# A nanobody against a Tremellales CDP-alcohol phosphatidyltransferase-domain-containing protein

Target sequence: MLDRALRPVKEVILQPCLGFIPASLSPMSITYLGFAIGLSSPLFACLGSDRLALIAWLLNRLLDGLDGTVARLRSRQTSWGGFMDIVCDFTIYTLLPIGIAYSPSAPLPNETMLPLALLLGSFHINNVILFYLASAVPPTTTVKEMTSLQMIPALIEGSESFCFFTIMILCPSWFKEIAYGMSVLVGINILQRSLLARDVMGKMVDREKKKET

Starting nanobody, numbered sequentially: QVQLVESGGGLVQAGDSLRVSCAGSGFTFSLYHLGWFRQAPGKEREFVASISILGNKDYADSVRGRFTISRDNAESMMYLQMNSLKPEDTAVYYCAAIQILLGPSGFFGDKYYWGQGTQVTVSS

Predicted starting complex, target first:
């Protein structure tokens, strides 16, 4: 929900940063740099260096935004670049809550194990649904309806996840409550996407049956 | 660099059939949604048919039952079989490849790649 409202704002923030990026610097170099910086965030979090973990997280998110924008505006988009962006992002999103859960300021492991498992499990299910639907549902009848995922709105998306992880880095002692809260919201996403996907895929099956008759 | 080239357009009579083709190069064809769009003179470009990465198809209501989309990922080809053509089907037909941009938190956008178009003219 918040992503759609903030998309113009994100582009305004990223455009000034483009002027500092040399034309010879590839989008893949930005992706690898962002990944290396991003990996340091869960490491700093587990060592109790919350300020450094926050800086690394924020830099990772900035560089992730820039690598896609640079590729698009400089016509350097590749299938491999898109694959690596996804793999790098999923790796950071997996390791960051793990690193925070082992922070010296977080609750003891017997209190964090279940909320961590539920959070990562909920991400796993939600992302499987998302990628399957992105592959299965074809673009439809208008320019606004050409993207299949615009038909599957969700309660919690990238901006909400960014905010929750930022709060987790700043308040590791609240890890358990934040992880349970995120798990519930992601669970609602799973339901919303499953119900809308059932309707969309049900209509596609009905159209195919009518055509065969 | 992503390239799409349409072929197979031409002039036909109403009621005839025509098959247009789209050849893709410079990308992994199987990783993209594909679609056909058309633009008549003085009108906006409109959706005709699409086929998802997994092979699920959709059609505009004006062509449903007359047009059939298919893809051959091994040959990097997409086809549109147009049957029972009407004068209203006269347009420039564009091939499109659509890349969905996803992240772990959701949808980030999409990218469209267009061919140059092929003219289809249906005379009465």
């Amino acid at each position: 929900m918040l992503d759609r409202a903030l998309r113009p704002v994100k582009e305004v923030i990223l455009q000034p940063c483009l002027g500092f990026i040399p034309a010879s610097l590839s989008p893949m170099s930005i992706t690898y740099l962002g990944f290396a910086i991003g990996l340091s965030s869960p490491l700093f979090a587990c060592l109790g260096s919350d300020r450094l973990a926050l800086i690394a997280w924020l830099l990772n998110r900035l560089l992730d935004g820039l690598d896609g924008t640079v590729a698009r505006l400089r016509s350097r988009q590749t299938s491999w670049g898109g694959f690596m962006d996804i793999v790098c992002d999923f790796t950071i999103y997996t390791l960051l809550p793990i690193g925070i859960a082992y922070s010296p300021s977080a609750p003891l492991p017997n209190e964090t194990m279940l909320p961590l498992a539920l959070l990562l499990g909920s991400f796993h299910i939600n992302n499987v649904i998302l990628f399957y639907l992105a592959s299965a549902v074809p673009p439809t009848t208008t320019v606004k309806e050409m993207t299949s995922l615009q038909m599957i709105p969700a309660l919690i998306e990238g901006s909400e996840s960014f905010c929750f992880f930022t709060i987790m880095i700043l308040c590791p002692s609240w890890f358990k409550e934040i992880a349970y809260g995120m798990s519930v919201l992601v669970g609602i996403n799973i339901l919303q996407r499953s119900l809308l996907a059932r309707d969309v895929m049900g209509k596609m099956v009905d159209r195919e049956k009518k055509k065969e008759t | 660099q992503v390239q799409l080239v349409e072929s197979g357009g031409g002039l036909v009579q109403a009621g005839d059939s025509l098959r247009v083709s789209c050849a893709g190069s410079g990308f992994t064809f199987s990783l993209y949604h594909l679609g056909w769009f058309r633009q008549a003179p003085g009108k906006e470009r409109e959706f005709v048919a699409s086929i998802s990465i997994l092979g699920n198809k959709d059609y505009a209501d004006s062509v449903r039952g007359r047009f059939t989309i298919s893809r051959d990922n091994a040959e990097s080809m997409m086809y549109l079989q147009m049957n029972s053509l009407k004068p209203e089907d006269t347009a420039v037909y564009y091939c499109a490849a659509i890349q969905i941009l996803l992240g772990p938190s959701g949808f980030f956008g999409d990218k469209y790649y267009w061919g140059q178009g092929t003219q289809v003219t249906v005379s009465s």

All structures and binding outcomes here are computed predictions, not measurements.

## Round 1: S52R/L54Y

In CDR2, Ser52 hydrogen-bonds to the backbone of target Ser135 and Ala136, and Leu54 rests against both residues and target Tyr132. Grafting S52R/L54Y onto the starting design loosens its predicted grip. No reliable pose emerges, perhaps because this close backbone approach leaves little room for larger side chains.

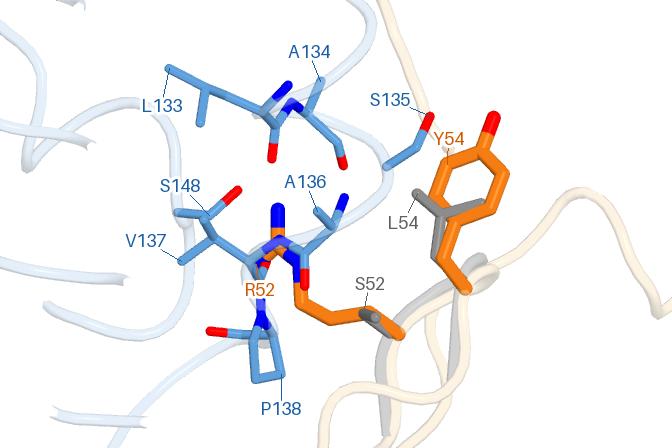
S52R/L54Y overlaid on the earlier pose near target Ser135 and Ala136, with old side chains gray, new ones orange and target residues blue. These views use one predicted model apiece and draw its polar contacts as dashes; the text follows the consensus of the predictions, so the two can differ.

## Round 2: H33Q/P104G

His33 in CDR1 hydrogen-bonds to the backbone of target Ala134 and touches Ser135 and Pro139; Pro104 in CDR3 meets target Asp89, Phe90 and Tyr93. Under H33Q/P104G, predicted affinity goes down. The complex cannot be modelled confidently, and losing either ring could cost packing.

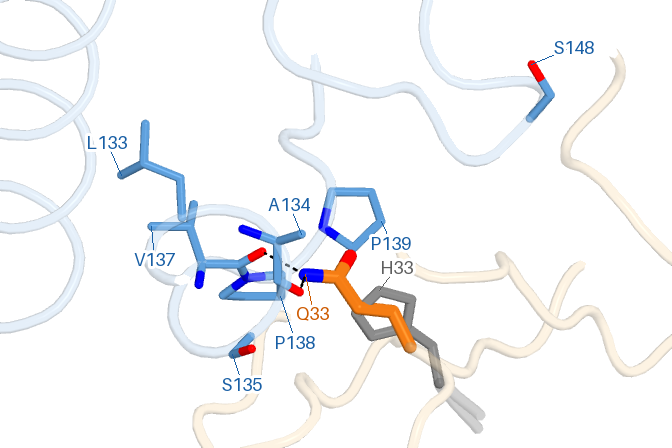
H33Q near target Ala134, Ser135 and Pro139.

## Round 3: H33I/G106W

Binder His33 is replaced again, alongside CDR3 Gly106, which grazes target Leu130 and Arg193. The predicted effect of H33I/G106W on binding is a reduction. The pose is uncertain, but isoleucine cannot reproduce histidine's hydrogen bond, and tryptophan may crowd the loop.

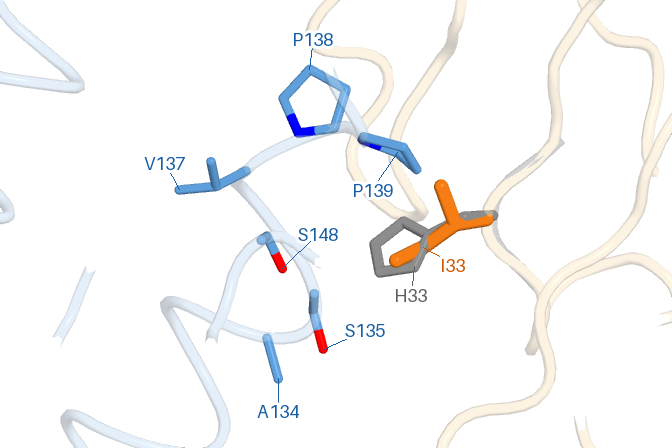
H33I overlaid on the earlier pose near target Ala134 and Pro139.

## Round 4: Y32I/Y112D

Tyr32 in CDR1 hydrogen-bonds to target Ser79, while Tyr112 in CDR3 only brushes target Met146. With Y32I/Y112D in place, the binder is predicted to underperform the starting design. No dependable pose explains why, though removing these aromatics might unsettle the loops.

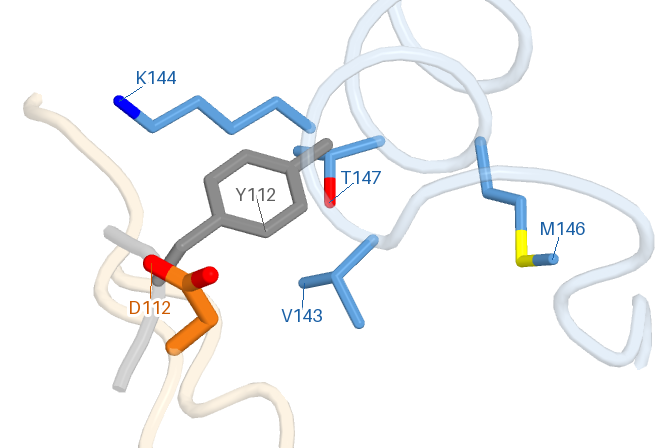
Y112D near target Met146 and Thr147.

## Round 5: L102P/P104S

Binder Leu102 lies against target Leu130, Phe131 and Ala134, and Pro104 against target Asp89, Phe90 and Tyr93. Relative to the starting design, L102P/P104S probably binds worse in the model. Its placement is unresolved; moving the proline plausibly reshapes CDR3 while removing nonpolar surface.

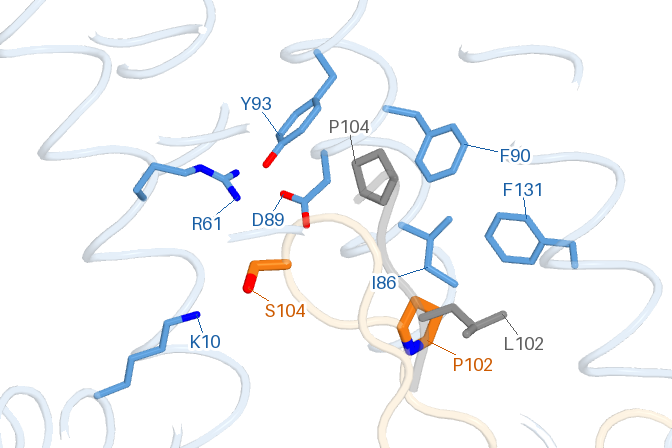
L102P/P104S overlaid on the earlier pose near target Phe90, Tyr93 and Phe131.

## Round 6: S105L/D110P

In CDR3, Ser105 hydrogen-bonds to target Tyr93 and the Gly158 backbone, and Asp110 touches target Thr147. Given S105L/D110P, the model expects improved binding, and the pair is carried forward.

Leu105 reaches target Tyr93, Phe123, Ile156, Glu157 and Val186, and its backbone hydrogen-bonds to Arg193. Pro110 meets target Met146, while binder Tyr32 loses its hydrogen bond. Filling a largely hydrophobic pocket seems worth more than serine's polar contacts, although the proline may contribute too.

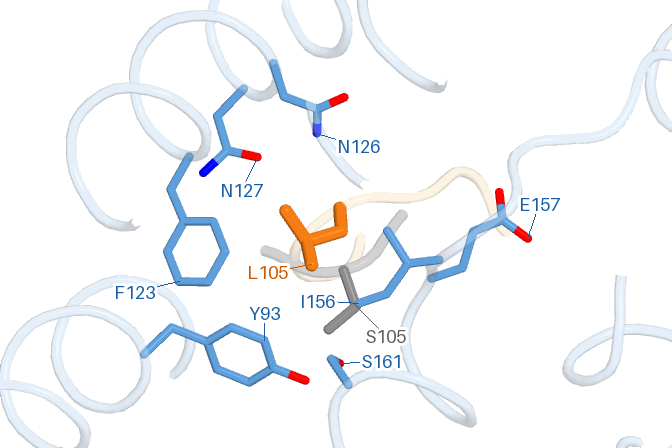
S105L among target Tyr93, Phe123 and Ile156.

## Round 7: L102I/G103I

Binder Leu102 now contacts target Phe131 and Ala134, and Gly103 skims target Phe90 and Leu130. Grafting L102I/G103I onto the best design so far improves its predicted grip, so both mutations stay.

Ile102 keeps the same partners, and Ile103 makes only light contact. Farther away, binder Tyr112 engages target Thr141 and Thr142, and binder Lys57 and Lys111 no longer sit near like charges. The β-branched residues may help indirectly by restraining the loop.

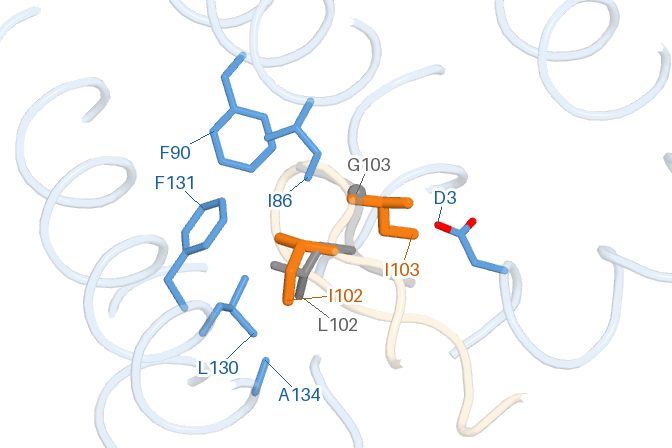
L102I/G103I near target Phe90, Leu130 and Phe131.

## Round 8: G106L/F108D

Binder Gly106 lightly touches target Leu130, Glu157 and Arg193, while Phe108 leans on target Arg7. Under G106L/F108D, predicted affinity falls sharply. No credible pose remains, so aspartate offers no evident salt bridge to the arginine. Crowding at position 106 or loss of the aromatic ring could be responsible.

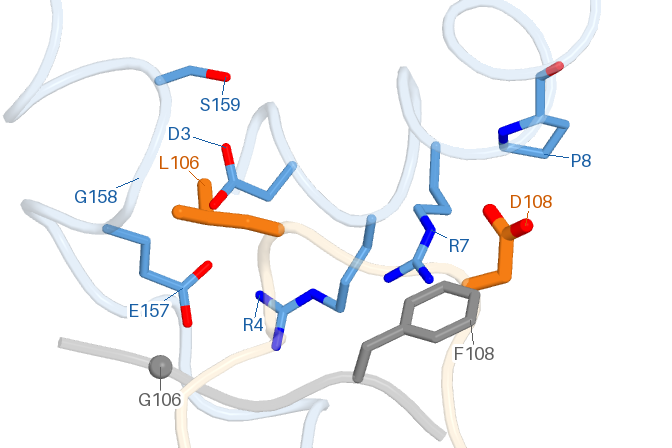
G106L/F108D overlaid on the earlier pose near target Arg7 and Glu157.

## Round 9: S50G/L105A

Ser50 in CDR2 hydrogen-bonds to the backbone of target Pro139, and binder Leu105 fills the pocket of target Phe123, Ile156 and Val186. The computed effect of S50G/L105A on binding is a large reduction. The pose shifts, Gly50 loses the hydrogen bond, and Ala105 makes only glancing contacts. Alanine is probably too short for the pocket, though either loss could matter.

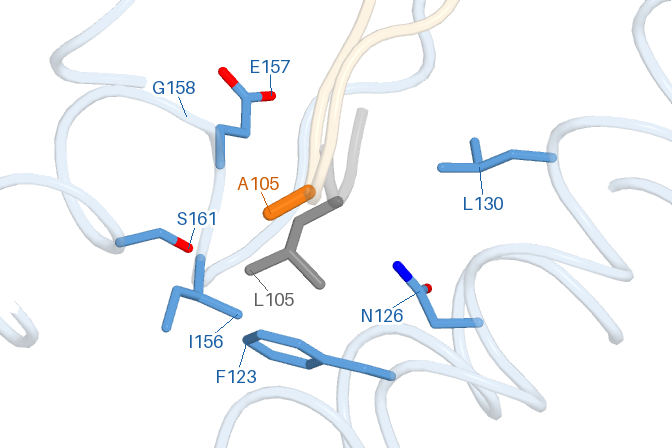
L105A near target Phe123, Ile156 and Glu157.

## Round 10: L101F/F108Y

In CDR3, Leu101 brushes target Arg7, and Phe108 rests on it. With L101F/F108Y in place, the binder is predicted to outbind the best design so far, and replaces it.

Phe101 grazes target Gln77, and Tyr108 grazes target Arg7 and Gln150. Binder Asn56 gains contact with target Pro138, while Tyr112 loses its partners. These modest changes do not clearly explain the gain.

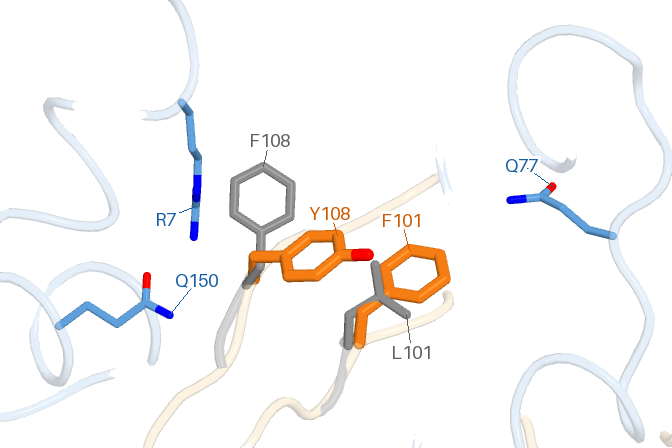
L101F/F108Y near target Arg7, Gln77 and Gln150.

## Round 11: L54P/I98L

Binder Leu54 covers target Tyr132, Ser135 and Ala136 and shares a backbone hydrogen bond with Ser135; Ile98 in CDR3 touches target Pro139. Relative to the best design so far, L54P/I98L probably binds far worse in the model. No trustworthy pose results. Proline lacks an amide hydrogen and may disrupt the backbone pairing, although Leu98 cannot be excluded.

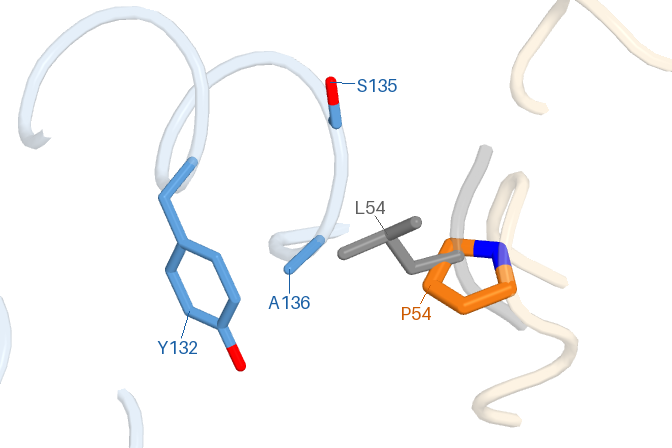
L54P near target Tyr132, Ser135 and Ala136.

## Round 12: Y112G/Y113T

At the base of CDR3, Tyr112 has no stable target partner, while Tyr113 hydrogen-bonds to target Gln77. Given Y112G/Y113T, the model expects greatly diminished binding. Thr113 loses that bond, and Gly112 merely brushes target Met146. The tyrosines may also support the loop, since extra packing by binder Ile102 does not compensate.

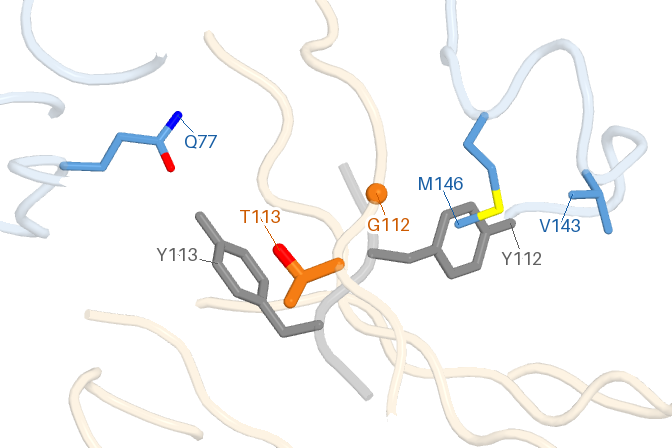
Y112G/Y113T near target Gln77 and Met146.

## Round 13: G106Y/Y108F

Binder Gly106 lies lightly against target Leu130, Glu157 and Arg193, and Tyr108 against target Arg7 and Gln150. Grafting G106Y/Y108F onto the best design so far greatly loosens its predicted grip.

Tyr106 hydrogen-bonds to target Arg4 and the Gln150 backbone, but Phe108 has no lasting contact, and binder Ser50 and Asn56 lose their packing on target Pro139 and Pro138. Accommodating a side chain at 106 may disturb the wider fit.

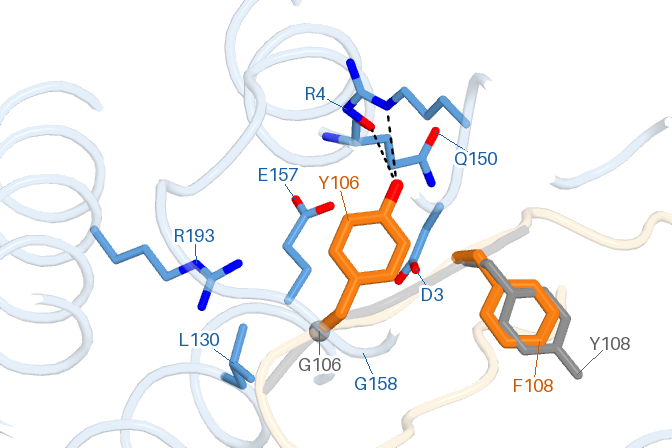
G106Y/Y108F near target Arg4, Gln150 and Glu157.

## Round 14: P104K/Y112F

Binder Pro104 sits on target Asp89, Phe90 and Tyr93, while Tyr112 makes no consistent contact. Under P104K/Y112F, predicted affinity drops steeply. Lys104 forms a salt bridge with target Asp64, but approaches the like-charged Arg61 and leaves Asp89 and Phe90. Phe112 remains unengaged. As with glycine and serine at 104, the loss may reflect proline's compact shape and rigidity.

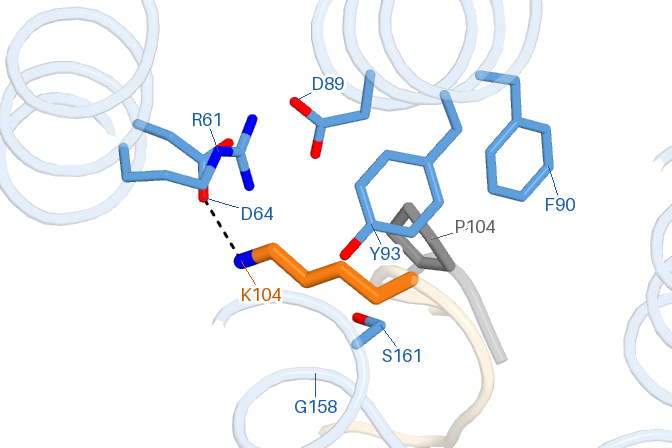
P104K near target Arg61, Asp64 and Tyr93.

## Round 15: I102L/L105S

These mutations restore starting residues where binder Ile102 meets target Phe131 and Ala134, and Leu105 meets target Phe123, Ile156 and Val186. The predicted effect of I102L/L105S on binding is a marked reduction. The pose moves, with Leu102 on target Ile86 and Phe131, and Ser105 on target Glu157. Together with the alanine variant, this suggests that the pocket needs a sizeable hydrophobe.

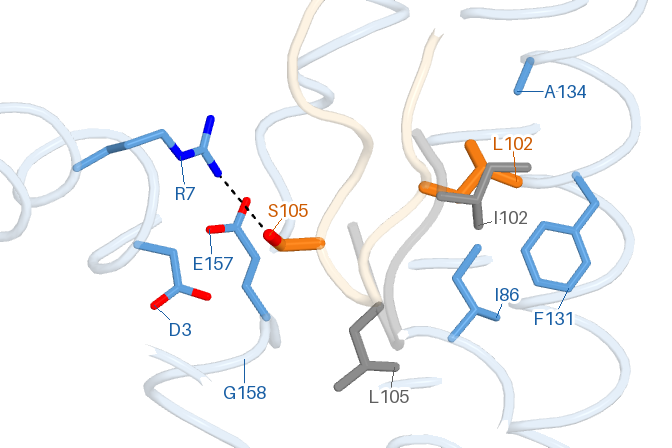
I102L/L105S near target Ile86, Phe131 and Glu157, with the old binder overlaid on the new pose.

## Round 16: L34Y/L54G

Leu34 in CDR1 has no regular target contact, whereas binder Leu54 lies on target Tyr132, Ser135 and Ala136. With L34Y/L54G in place, the binder is expected to underperform the best design so far. Gly54 retains the backbone bond to target Ser135 but loses the packing, a plausible cost. Tyr34 adds no contact.

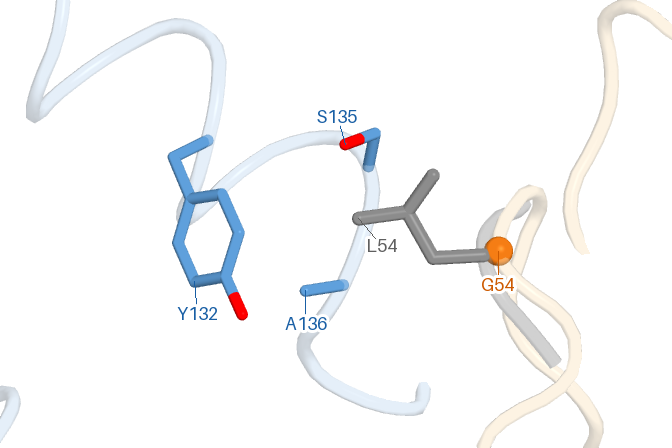
L54G near target Tyr132, Ser135 and Ala136.

## Round 17: I51T/I98E

Ile51 in CDR2 makes no persistent target contact, and binder Ile98 rests on target Pro139. Relative to the best design so far, I51T/I98E probably binds much worse in the model. Glu98 only skims target Pro139, Met146 and Ser148, with no salt bridge, and Thr51 stays unengaged. Since the leucine variant also fared poorly, isoleucine's shape may matter as well as its hydrophobicity.

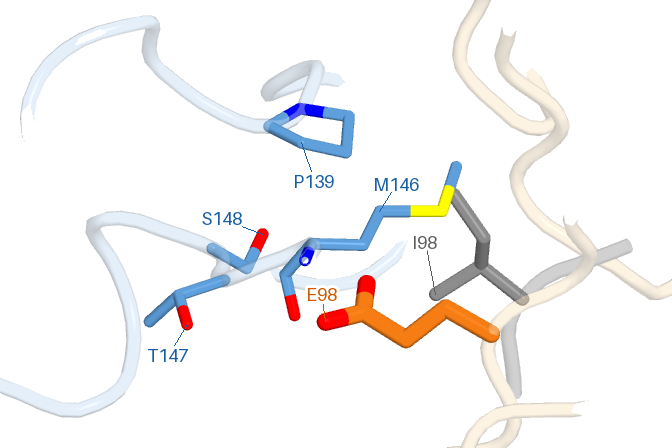
I98E near target Pro139, Met146 and Ser148.

## Round 18: L54F/G106R

Binder Leu54 contacts target Tyr132, Ser135 and Ala136, and Gly106 grazes target Leu130, Glu157 and Arg193. Given L54F/G106R, the model expects diminished binding. Phe54 keeps leucine's contacts and Arg106 forms a salt bridge with target Asp3, but binder Thr28 loses its hydrogen bond to target Ser79. Local contacts explain little here; the loop may simply favor glycine at 106.

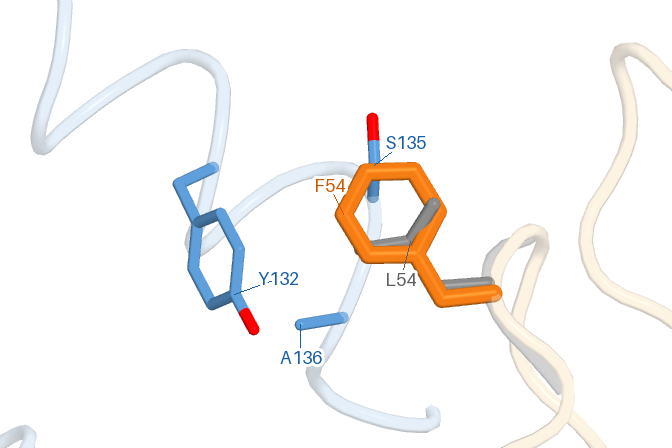
L54F near target Tyr132, Ser135 and Ala136.

## The best design and what the target favors

The best design comes from round 10 and carries L101F/L102I/G103I/L105L's pocket-filling leucine, F108Y and D110P; in full, its mutations are L101F/L102I/G103I/S105L/F108Y/D110P. It is predicted to bind far better than the start, with moderate confidence in the modelled interface.

Final sequence: QVQLVESGGGLVQAGDSLRVSCAGSGFTFSLYHLGWFRQAPGKEREFVASISILGNKDYADSVRGRFTISRDNAESMMYLQMNSLKPEDTAVYYCAAIQIFIIPLGFYGPKYYWGQGTQVTVSS

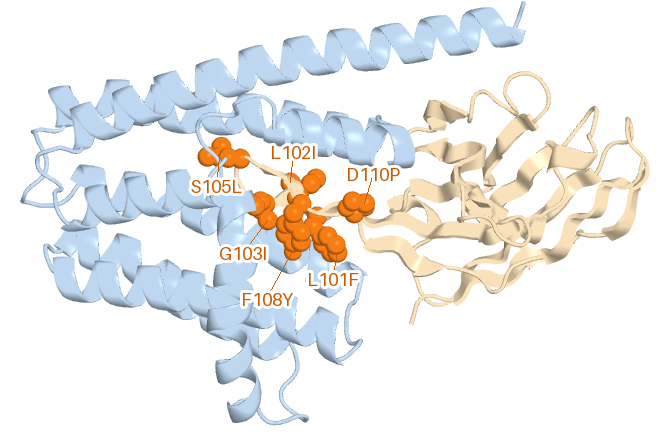
The final complex, with the target pale blue, the binder pale orange and changed side chains as orange spheres.

The predictions favor nonpolar packing from CDR3: leucine at binder position 105 against target Phe123, Ile156 and Val186, proline at 104 against target Phe90 and Tyr93, and isoleucines at 102 and 98 against target Phe131 and Pro139, respectively. Phe101, Ile103, Tyr108 and Pro110 accompany predicted gains but make few direct contacts.

They also favor preserving the hold on target Ala134 to Pro139, where binder His33, a small Ser52 and Asn56 hydrogen-bond to the backbone and Leu54 adds aliphatic packing. At the edges, binder Asp58 pairs with target Arg207, and Tyr113 with target Gln77.

The changes to avoid are shrinking binder position 105, replacing Gly106 with a bulky residue, and substituting His33, Leu54, Ile98 or Pro104. New salt bridges at 104 and 106 bring no net predicted benefit in the variants tried. Because every round pairs mutations, these preferences for individual positions remain inferences.